# Side-chain changes in a nanobody against a Lactobacillaceae thioesterase domain

The target is a thioesterase domain-containing protein from Lactobacillaceae.

Target sequence: MNILENFGIKIQHLDPQKTEITMAVTDRTKQPYGLLHGGMNSVLAETAASLAANAYLPEEKVAVGVNIETHHLKAVTGGELSAQATPLHLGQRLMVYQVAIHLVGNPELTSMSTVTLTAQPAPK

Starting nanobody, numbered sequentially along the chain: QLQLVESGGGLVQAGGSLRLSCTASGSMSFSGWFRQGPGKEREFVAVIMGAGGNTYYVDSVKGRFTISRDNAKNTLYLQMNSLKSEDTAVYYCAAKSSSDPDTNYWGKGTRVTVSS

A model of the two together, with the target as the first chain:
């Protein structure tokens, strides 16, 4: 919610087996402490995977990040990024997603991540 | 096995409103509405996560559509206001059962036609 608003992230599809989010690359995404193409790739990947995992988990659980490994494959200076999360493993305790990132309109990857999340009791 | 039955579709003038209902045979966790317009792939419209009540919408319906769920009645709703011709589609209810989290269930759909 807050991260979606803060970075202008839009949800294009949300369901447990596939989640797609998009984000425009603007001057605001180039803030001094945000990496232009490195850190934003990881933010998008974890956001997409977390949404997908929370759609998968039952209502008494929440997905909490454990690990993320991000490959930055191409520099990005503008346009709109699409991040698509698909599951590699969905268990009761661990969920692993692959997240492919590309510029909208171009099928070539700009980044690829693996995101591991764990199920924890939902906050009251 | 969760059964989902949608209702509330129909023909409506642009600018009008409709309320869709989806009655489930048991309790739902993740649940939502998806739609398929003529010649298009099925697309996400709105979903509710579980106990946190977080809702998410596709950008094209934000501010116009409201998803809600009455857990006591096992019923999911979609209030659609300010309808546009591009909202014309078959609307599907989808949900995960609280007792069977590995399986998504789908209704048969309800048709919404928005005329100008």
């Amino acid at each position: 919610m807050n991260i979606l608003e803060n970075f202008g992230i839009k949800i294009q599809h949300l369901d447990p087996q596939k989640t797609e989010i998009t984000m425009a690359v603007t001057d605001r995404t180039k803030q001094p402490y945000g990496l232009l193409h490195g850190g934003m790739n990881s933010v998008l990947a974890e956001t997409a995977a977390s949404l997908a995992a929370n759609a998968y988990l039952p209502e008494e659980k929440v997905a909490v990040g454990v690990n993320i490994e991000t490959h930055h494959l191409k520099a990005v200076t503008g346009g709109e990024l699409s991040a698509q999360a698909t599951p590699l493993h969905l268990g009761q305790r661990l969920m692993v997603y692959q997240v492919a990132i590309h510029l909208v309109g171009n099928p070539e990857l700009t980044s690829m991540s693996t995101v591991t999340l764990t199920a924890q009791p939902a906050p009251k | 096995q969760l059964q989902l039955v949608e209702s509330g579709g129909g023909l409506v003038q642009a600018g009008g409103s409709l309320r869709l209902s989806c009655t489930a045979s048991g309790s739902m966790s993740f649940s939502g509405w998806f739609r398929q317009g003529p010649g298009k792939e099925r697309e996400f419209v709105a979903v509710i996560m579980g106990a946190g009540g977080n809702t998410y919408y596709v950008d094209s319906v934000k501010g116009r559509f409201t998803i809600s769920r009455d857990n006591a009645k096992n019923t999911l709703y979609l209030q659609m206001n300010s309808l546009k011709s591009e909202d014309t589609a078959v609307y599907y209810c989808a949900a995960k059962s609280s007792s069977d989290p590995d399986t998504n269930y789908w209704g048969k759909g309800t048709r919404v036609t928005v005329s100008s």

All structures and effects described here come from comparing computed models, not from measurement.

## 1. M28V

The mutation M28V is predicted to weaken binding. Binder Met28 only grazes target Glu59, as does the valine. Elsewhere the binder gains polar contacts, but its Phe30 loses target Leu14 and its Met49 loses target Leu51. The branched side chain may shift the loop and loosen hydrophobic packing nearby. The starting design remains the parent sequence.

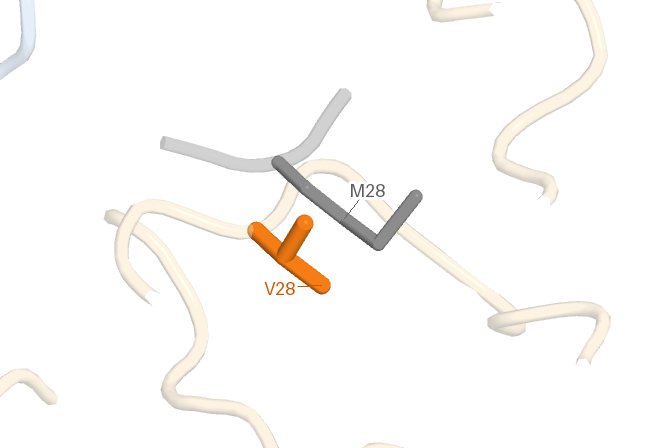
M28V, with the old side chain gray and the new one orange; target residues, blue in the close-ups, are too distant to appear here. In every panel, a dashed line is a polar contact in that particular model; the text follows the consensus of the predictions, so the two can differ.

## 2. N54Y and K96I

With N54Y and K96I, predicted affinity is far lower. In the parent sequence, binder Asn54 has no stable partner, while Lys96 lies against target Tyr56. The variant cannot be placed reliably on the target, so its contacts are unknown, and either mutation could be responsible.

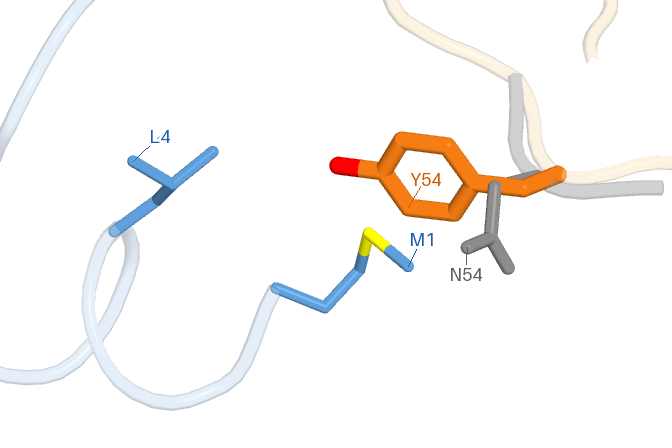
N54Y near target Met1 and Leu4, with the variant overlaid on the parent's pose.

## 3. S29Y and N54F

Pairing S29Y with N54F is predicted to weaken binding greatly. Binder Ser29 originally rests against target Glu59, and the variant has no dependable pose. This trial and the previous one both put an aromatic ring at binder position 54, which makes that ring a suspect, although neither isolates it.

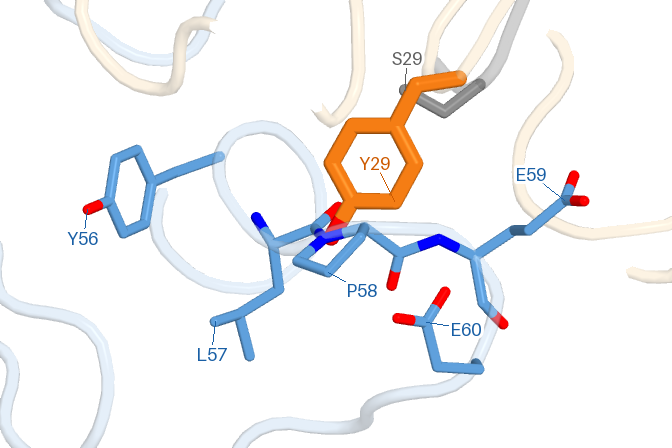
S29Y overlaid on the parent's pose, beside target Tyr56 through Glu60.

## 4. F30V

Predicted affinity is much lower with F30V alone. The ring of binder Phe30 spans target Leu14, Asp15, Pro16 and Ala55, and without it no convincing complex emerges. Valine is also hydrophobic, but is probably too short to bridge this surface between the target's strand and helix.

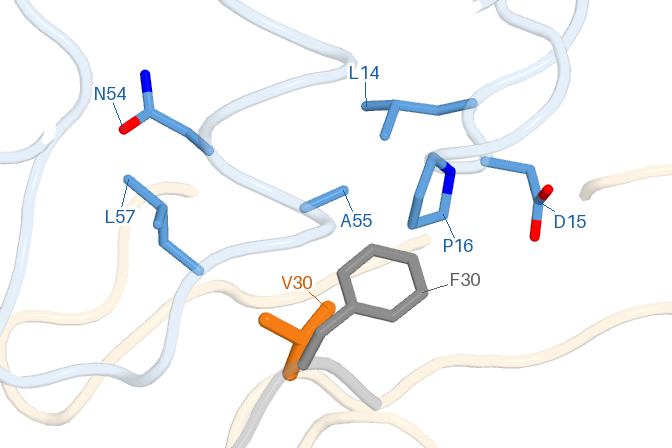
F30V among target Leu14, Asp15, Pro16, Asn54, Ala55 and Leu57.

## 5. F30V and G50I

F30V combined with G50I gives far lower predicted affinity than the parent sequence. The binder loses the Phe30 ring and gains bulk at Gly50, which only brushes target Glu59. Its placement becomes uncertain. Isoleucine does not rescue F30V, and its own effect cannot be judged.

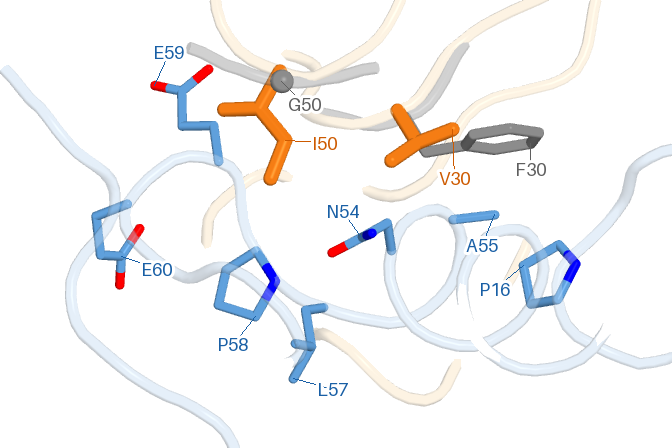
F30V and G50I superimposed on the parent's pose, near target Pro16, Ala55 and Glu59.

## 6. M28H and S29L

Together, M28H and S29L lower predicted affinity. Binder His28 loses the methionine's faint contact with target Glu59, and Leu29 lies on target Pro58 where serine meets Glu59. Binder Arg69 gains a salt bridge to target Glu59, and binder Asn104 a hydrogen bond to target Asp15. Both also appear in trial 1, so added polar contacts need not mean a better design.

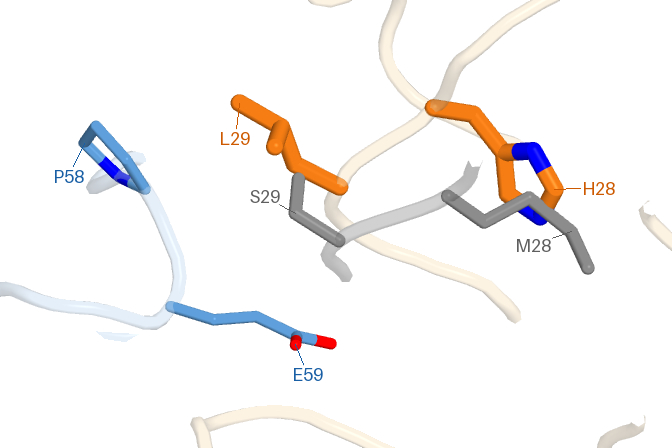
M28H and S29L beside target Pro58 and Glu59.

## 7. S29G and N54R

S29G with N54R leaves predicted affinity about the same. Glycine gives up the serine's contact with target Glu59, and binder Arg54, like the asparagine, finds no lasting partner. The Ser29 contact therefore seems to contribute little. The parent sequence is retained.

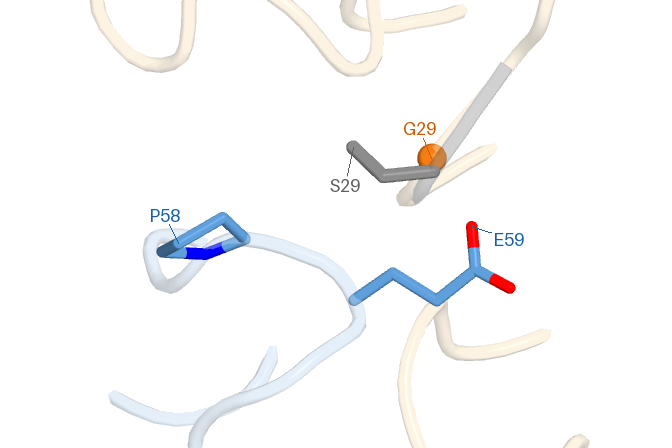
S29G next to target Pro58 and Glu59.

## 8. P101L

P101L is predicted to strengthen binding. Binder Pro101 scarcely reaches target Tyr56, whereas leucine settles against both that ring and target Pro58. The longer hydrophobic side chain plausibly buries more surface where the target's helix gives way to a loop. This variant becomes the parent sequence.

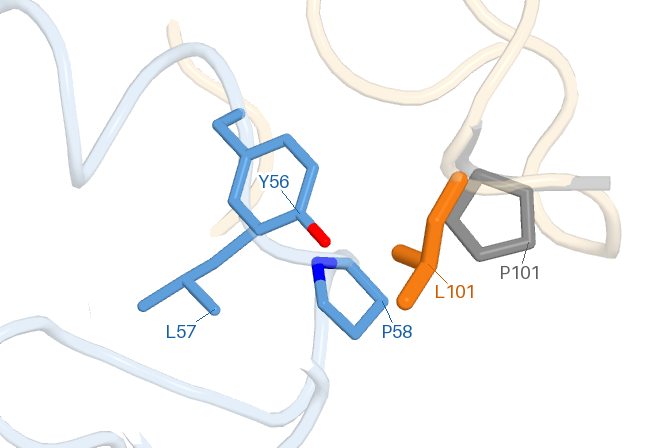
P101L with target Tyr56, Leu57 and Pro58.

## 9. F30Y and M49D

Predicted affinity falls sharply with F30Y and M49D. In the parent sequence, binder Met49 covers target Leu14, Leu51, Asn54 and Ala55, adjoining the patch under binder Phe30. The variant has no reliable pose. Burying a charged aspartate against leucines is a likely penalty, though this trial cannot separate it from the added hydroxyl at position 30.

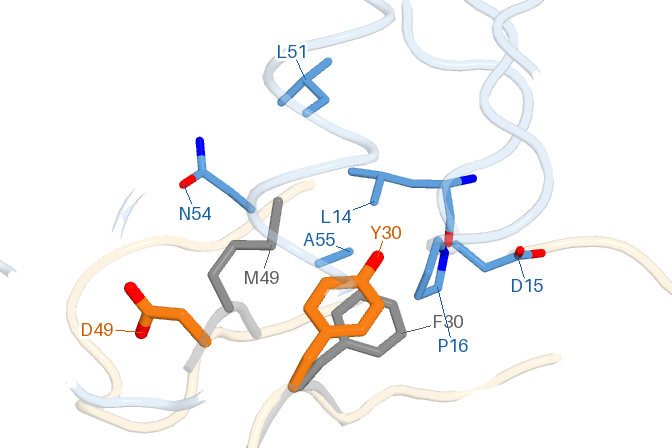
F30Y and M49D overlaid on the parent's pose, with target Leu14, Pro16, Leu51 and Ala55.

## 10. Y56A

On its own, Y56A is predicted to weaken binding severely. Binder Tyr56 sits against a hydrophobic cluster of target Leu4, Ile11, Leu14 and Leu51. Alanine leaves only a methyl group to cover it, and the binder no longer has a well-defined placement. The tyrosine appears to be an anchor.

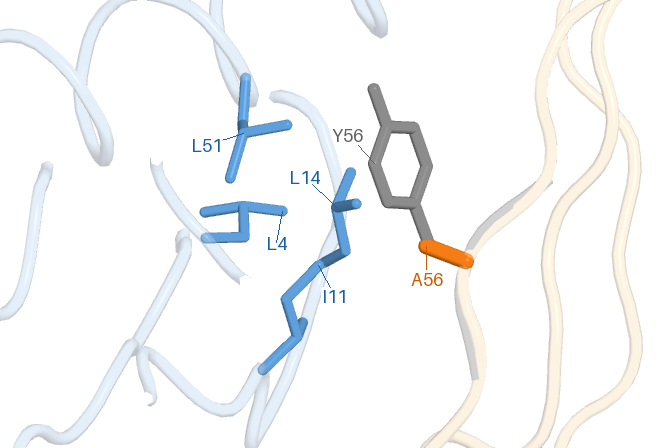
Y56A superimposed on the parent's pose, facing target Leu4, Ile11, Leu14 and Leu51.

## 11. F30M and Y56R

The variant carrying F30M and Y56R has much lower predicted affinity. Both aromatic anchors are replaced, and no trustworthy pose remains. Flexible methionine may be a poor substitute for a ring over target Pro16 and Ala55, while arginine would bring charge to the leucine-rich cluster. Their separate costs are unknown.

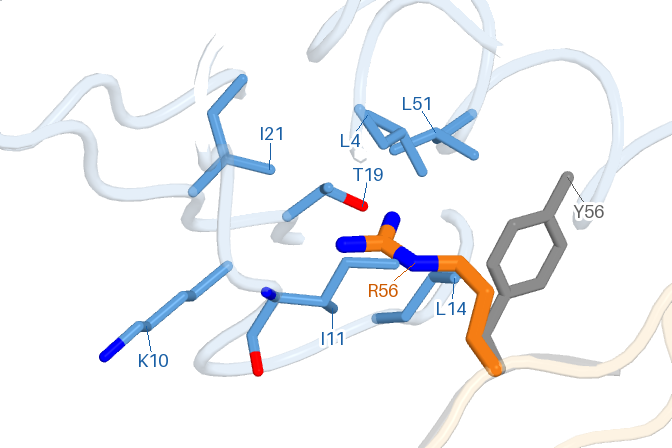
Y56R overlaid on the parent's pose, near target Leu4, Lys10, Ile11, Leu14 and Leu51.

## 12. N54D and N104L

Predicted affinity is higher with N54D and N104L. Binder Leu104 rests on target Pro16, which the asparagine only skims, while binder position 54 still has no steady partner. Binder Lys96 trades packing against target Tyr56 for a hydrogen bond to its backbone, and binder Met49 loses target Leu14. The nonpolar leucine–proline contact is a plausible source of the gain, but is not isolated. Both mutations enter the parent sequence.

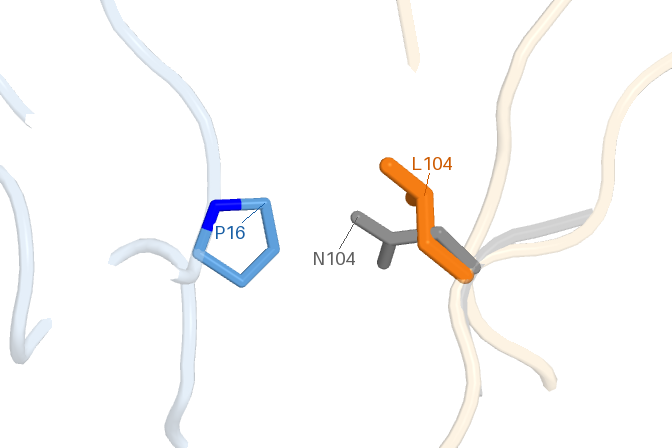
N104L beside target Pro16.

## 13. F30V and M49S

A large drop in predicted affinity follows F30V and M49S. In the current parent sequence, binder Phe30 and Met49 together cover target Asp15, Pro16, Leu51, Asn54 and Ala55. With smaller side chains at both positions, the complex is poorly defined. F30V is damaging alone, so the serine's share is unclear.

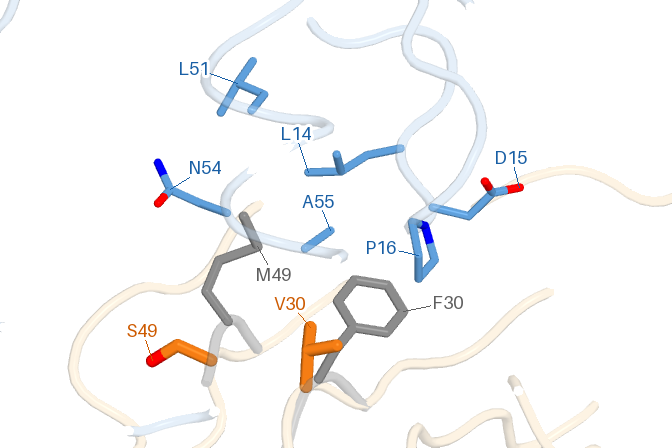
F30V and M49S laid over the parent's pose, near target Pro16, Leu51, Asn54 and Ala55.

## 14. G52R and L101Y

G52R and L101Y together are predicted to strengthen binding. Binder Leu101 by now contacts only target Pro58, whereas tyrosine extends across target Tyr56, Leu57, Pro58 and Gln92. Binder position 52 makes no stable contact before or after.

Elsewhere, binder Met49 regains target Leu14, Arg69 forms a salt bridge with target Glu59, and Lys96 adds a hydrogen bond to the backbone of target Ala55. The broad ring may help seat the binder, though Arg52 could act indirectly. Both mutations are carried forward.

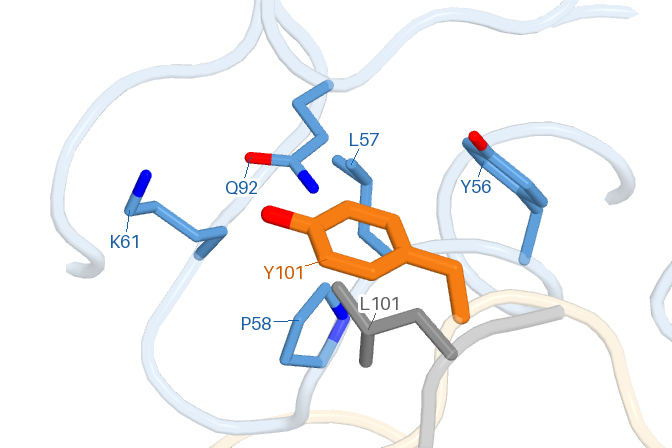
L101Y with target Tyr56, Leu57, Pro58, Lys61 and Gln92.

## 15. F30L and V47M

With F30L and V47M, predicted affinity is lower. Binder Leu30 keeps target Pro16 and Ala55 but lacks the ring's contacts with Leu14 and Asp15. Binder Met47 touches target Leu14 just as valine does, while binder Met49 loses that residue and Lys96 loses target Pro16. Reduced coverage at position 30 is a likely cause, although V47M may contribute.

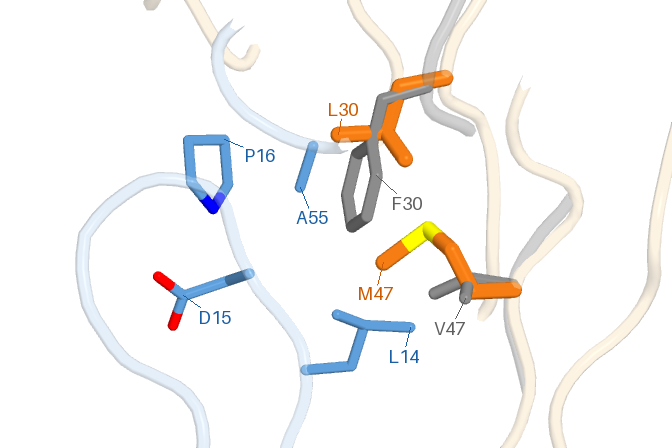
F30L and V47M near target Leu14, Asp15, Pro16 and Ala55.

## 16. S29N and Y56V

S29N with Y56V is predicted to weaken binding substantially. Binder Asn29 keeps target Glu59, adds Pro58 and hydrogen-bonds to the backbone of Leu57. Binder Val56, however, holds only target Ile11 and Leu14, giving up Leu4 and Leu51, and binder Met49 also loses Leu51. The uncovered hydrophobic surface probably outweighs the new polar contact.

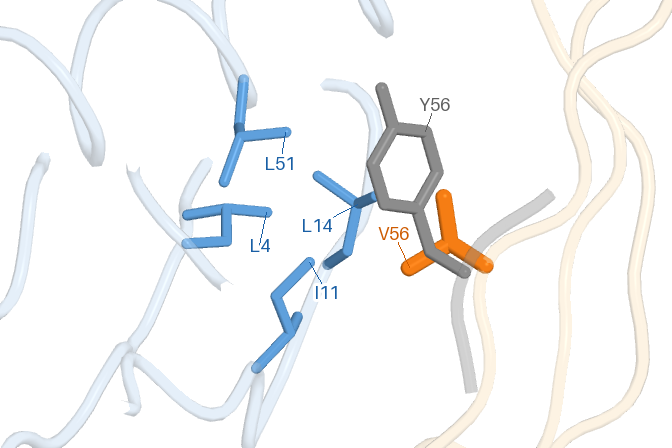
Y56V facing target Leu4, Ile11, Leu14 and Leu51.

## 17. F30Y and Y101F

Predicted affinity is essentially unchanged by F30Y and Y101F. Binder Tyr30 preserves the phenylalanine's contacts and adds a hydrogen bond to the backbone of target Leu14. Binder Phe101 retains only target Pro58, and binder Lys96 and Asp102 lose contacts nearby. The effects may cancel, or both may be small. Tolerance of Tyr30 here points toward M49D as the main problem in trial 9. The parent sequence stays as it is.

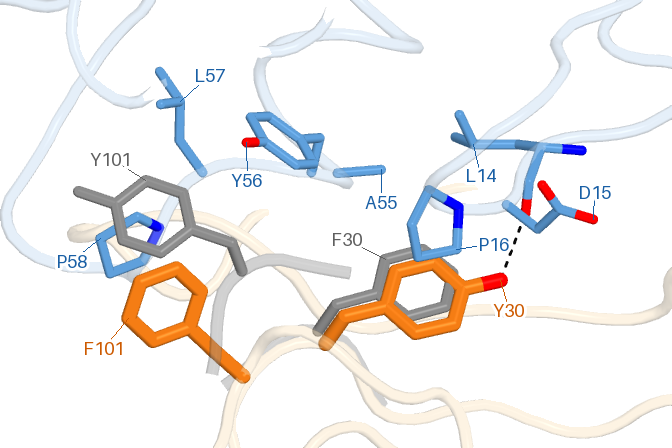
F30Y and Y101F with target Leu14 through Pro16 and Ala55 through Pro58.

## 18. A51G and Y56I

A51G and Y56I give far lower predicted affinity. Binder position 51 makes only glancing contacts with either residue. Binder Ile56, like valine, reaches target Ile11 and Leu14 but misses Leu4 and Leu51. Binder Phe30 also loses target Leu14, and Lys96 loses backbone hydrogen bonds. Hydrophobicity without the ring's reach seems insufficient at binder position 56.

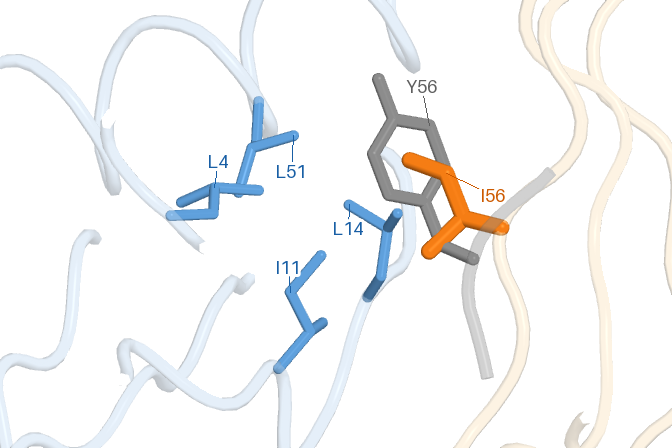
Y56I among target Leu4, Ile11, Leu14 and Leu51.

## 19. A51K and Y101Q

A51K with Y101Q makes little difference to predicted affinity. Binder Lys51 lies against target Ala122, which alanine hardly reaches, while Gln101 keeps only target Pro58 from the tyrosine's patch. Binder Phe30, Lys96 and Asp102 also shed contacts. Either lysine compensates, or the wider contacts of Tyr101 matter less than they appear to. Neither mutation is kept.

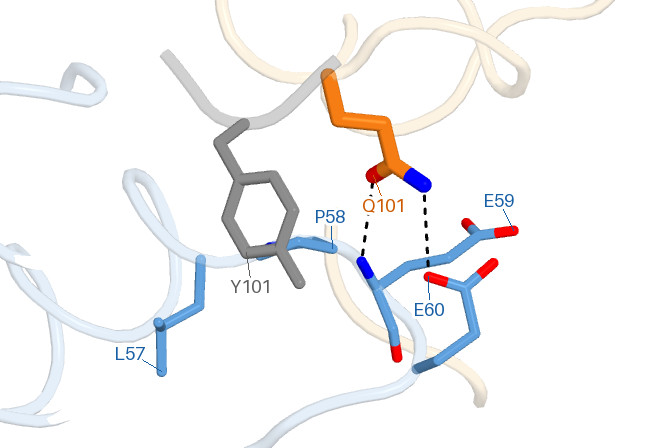
Y101Q near target Leu57 through Glu60, with the parent overlaid on the variant's pose.

## What this target wants from a binder

The best design is the variant from trial 14. It carries G52R, N54D, P101Y and N104L, and its predicted affinity is far higher than that of the starting nanobody.

Final sequence: QLQLVESGGGLVQAGGSLRLSCTASGSMSFSGWFRQGPGKEREFVAVIMGARGDTYYVDSVKGRFTISRDNAKNTLYLQMNSLKSEDTAVYYCAAKSSSDYDTLYWGKGTRVTVSS

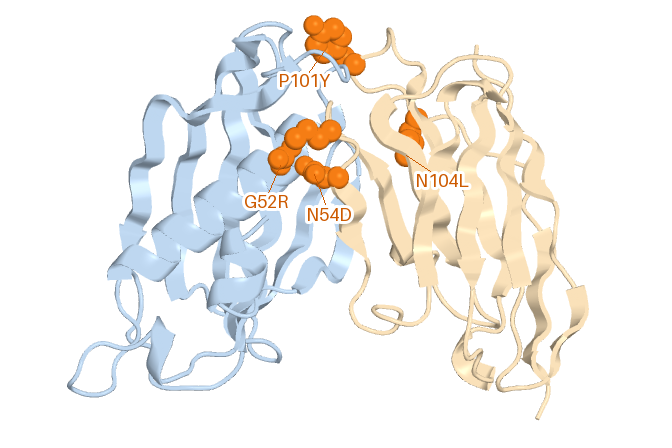
The final complex, with the target pale blue, the binder pale orange and the side chains that differ from the start as orange spheres.

Above all, the predictions favor aromatic anchors at binder positions 30 and 56. Binder Tyr56 covers target Leu4, Ile11, Leu14 and Leu51, and every variant replacing it fares far worse. Binder Phe30 spans target Leu14 through Pro16 and Ala55, with tyrosine apparently tolerated. Binder Met49 shares both patches, which suggests a need for a long, nonpolar side chain there.

Around this core, the predictions favor a side chain at binder position 101 that reaches target Pro58. Leucine improves on proline, and tyrosine appears in the best design, though it may not be essential. Binder Leu104 on target Pro16 also seems useful, but is tested only alongside Asp54. In the final model, polar support comes from binder Lys96, which hydrogen-bonds to the target backbone from Ala55 to Leu57, and from binder Asp59 and Arg69, which pair with target Lys10 and Glu59 respectively.

The predictions argue against shrinking either anchor or putting charge into the hydrophobic core and, less certainly, against aromatic rings at binder position 54 or replacing binder Met28. They favor preserving the core's packing over adding hydrogen bonds at its edge.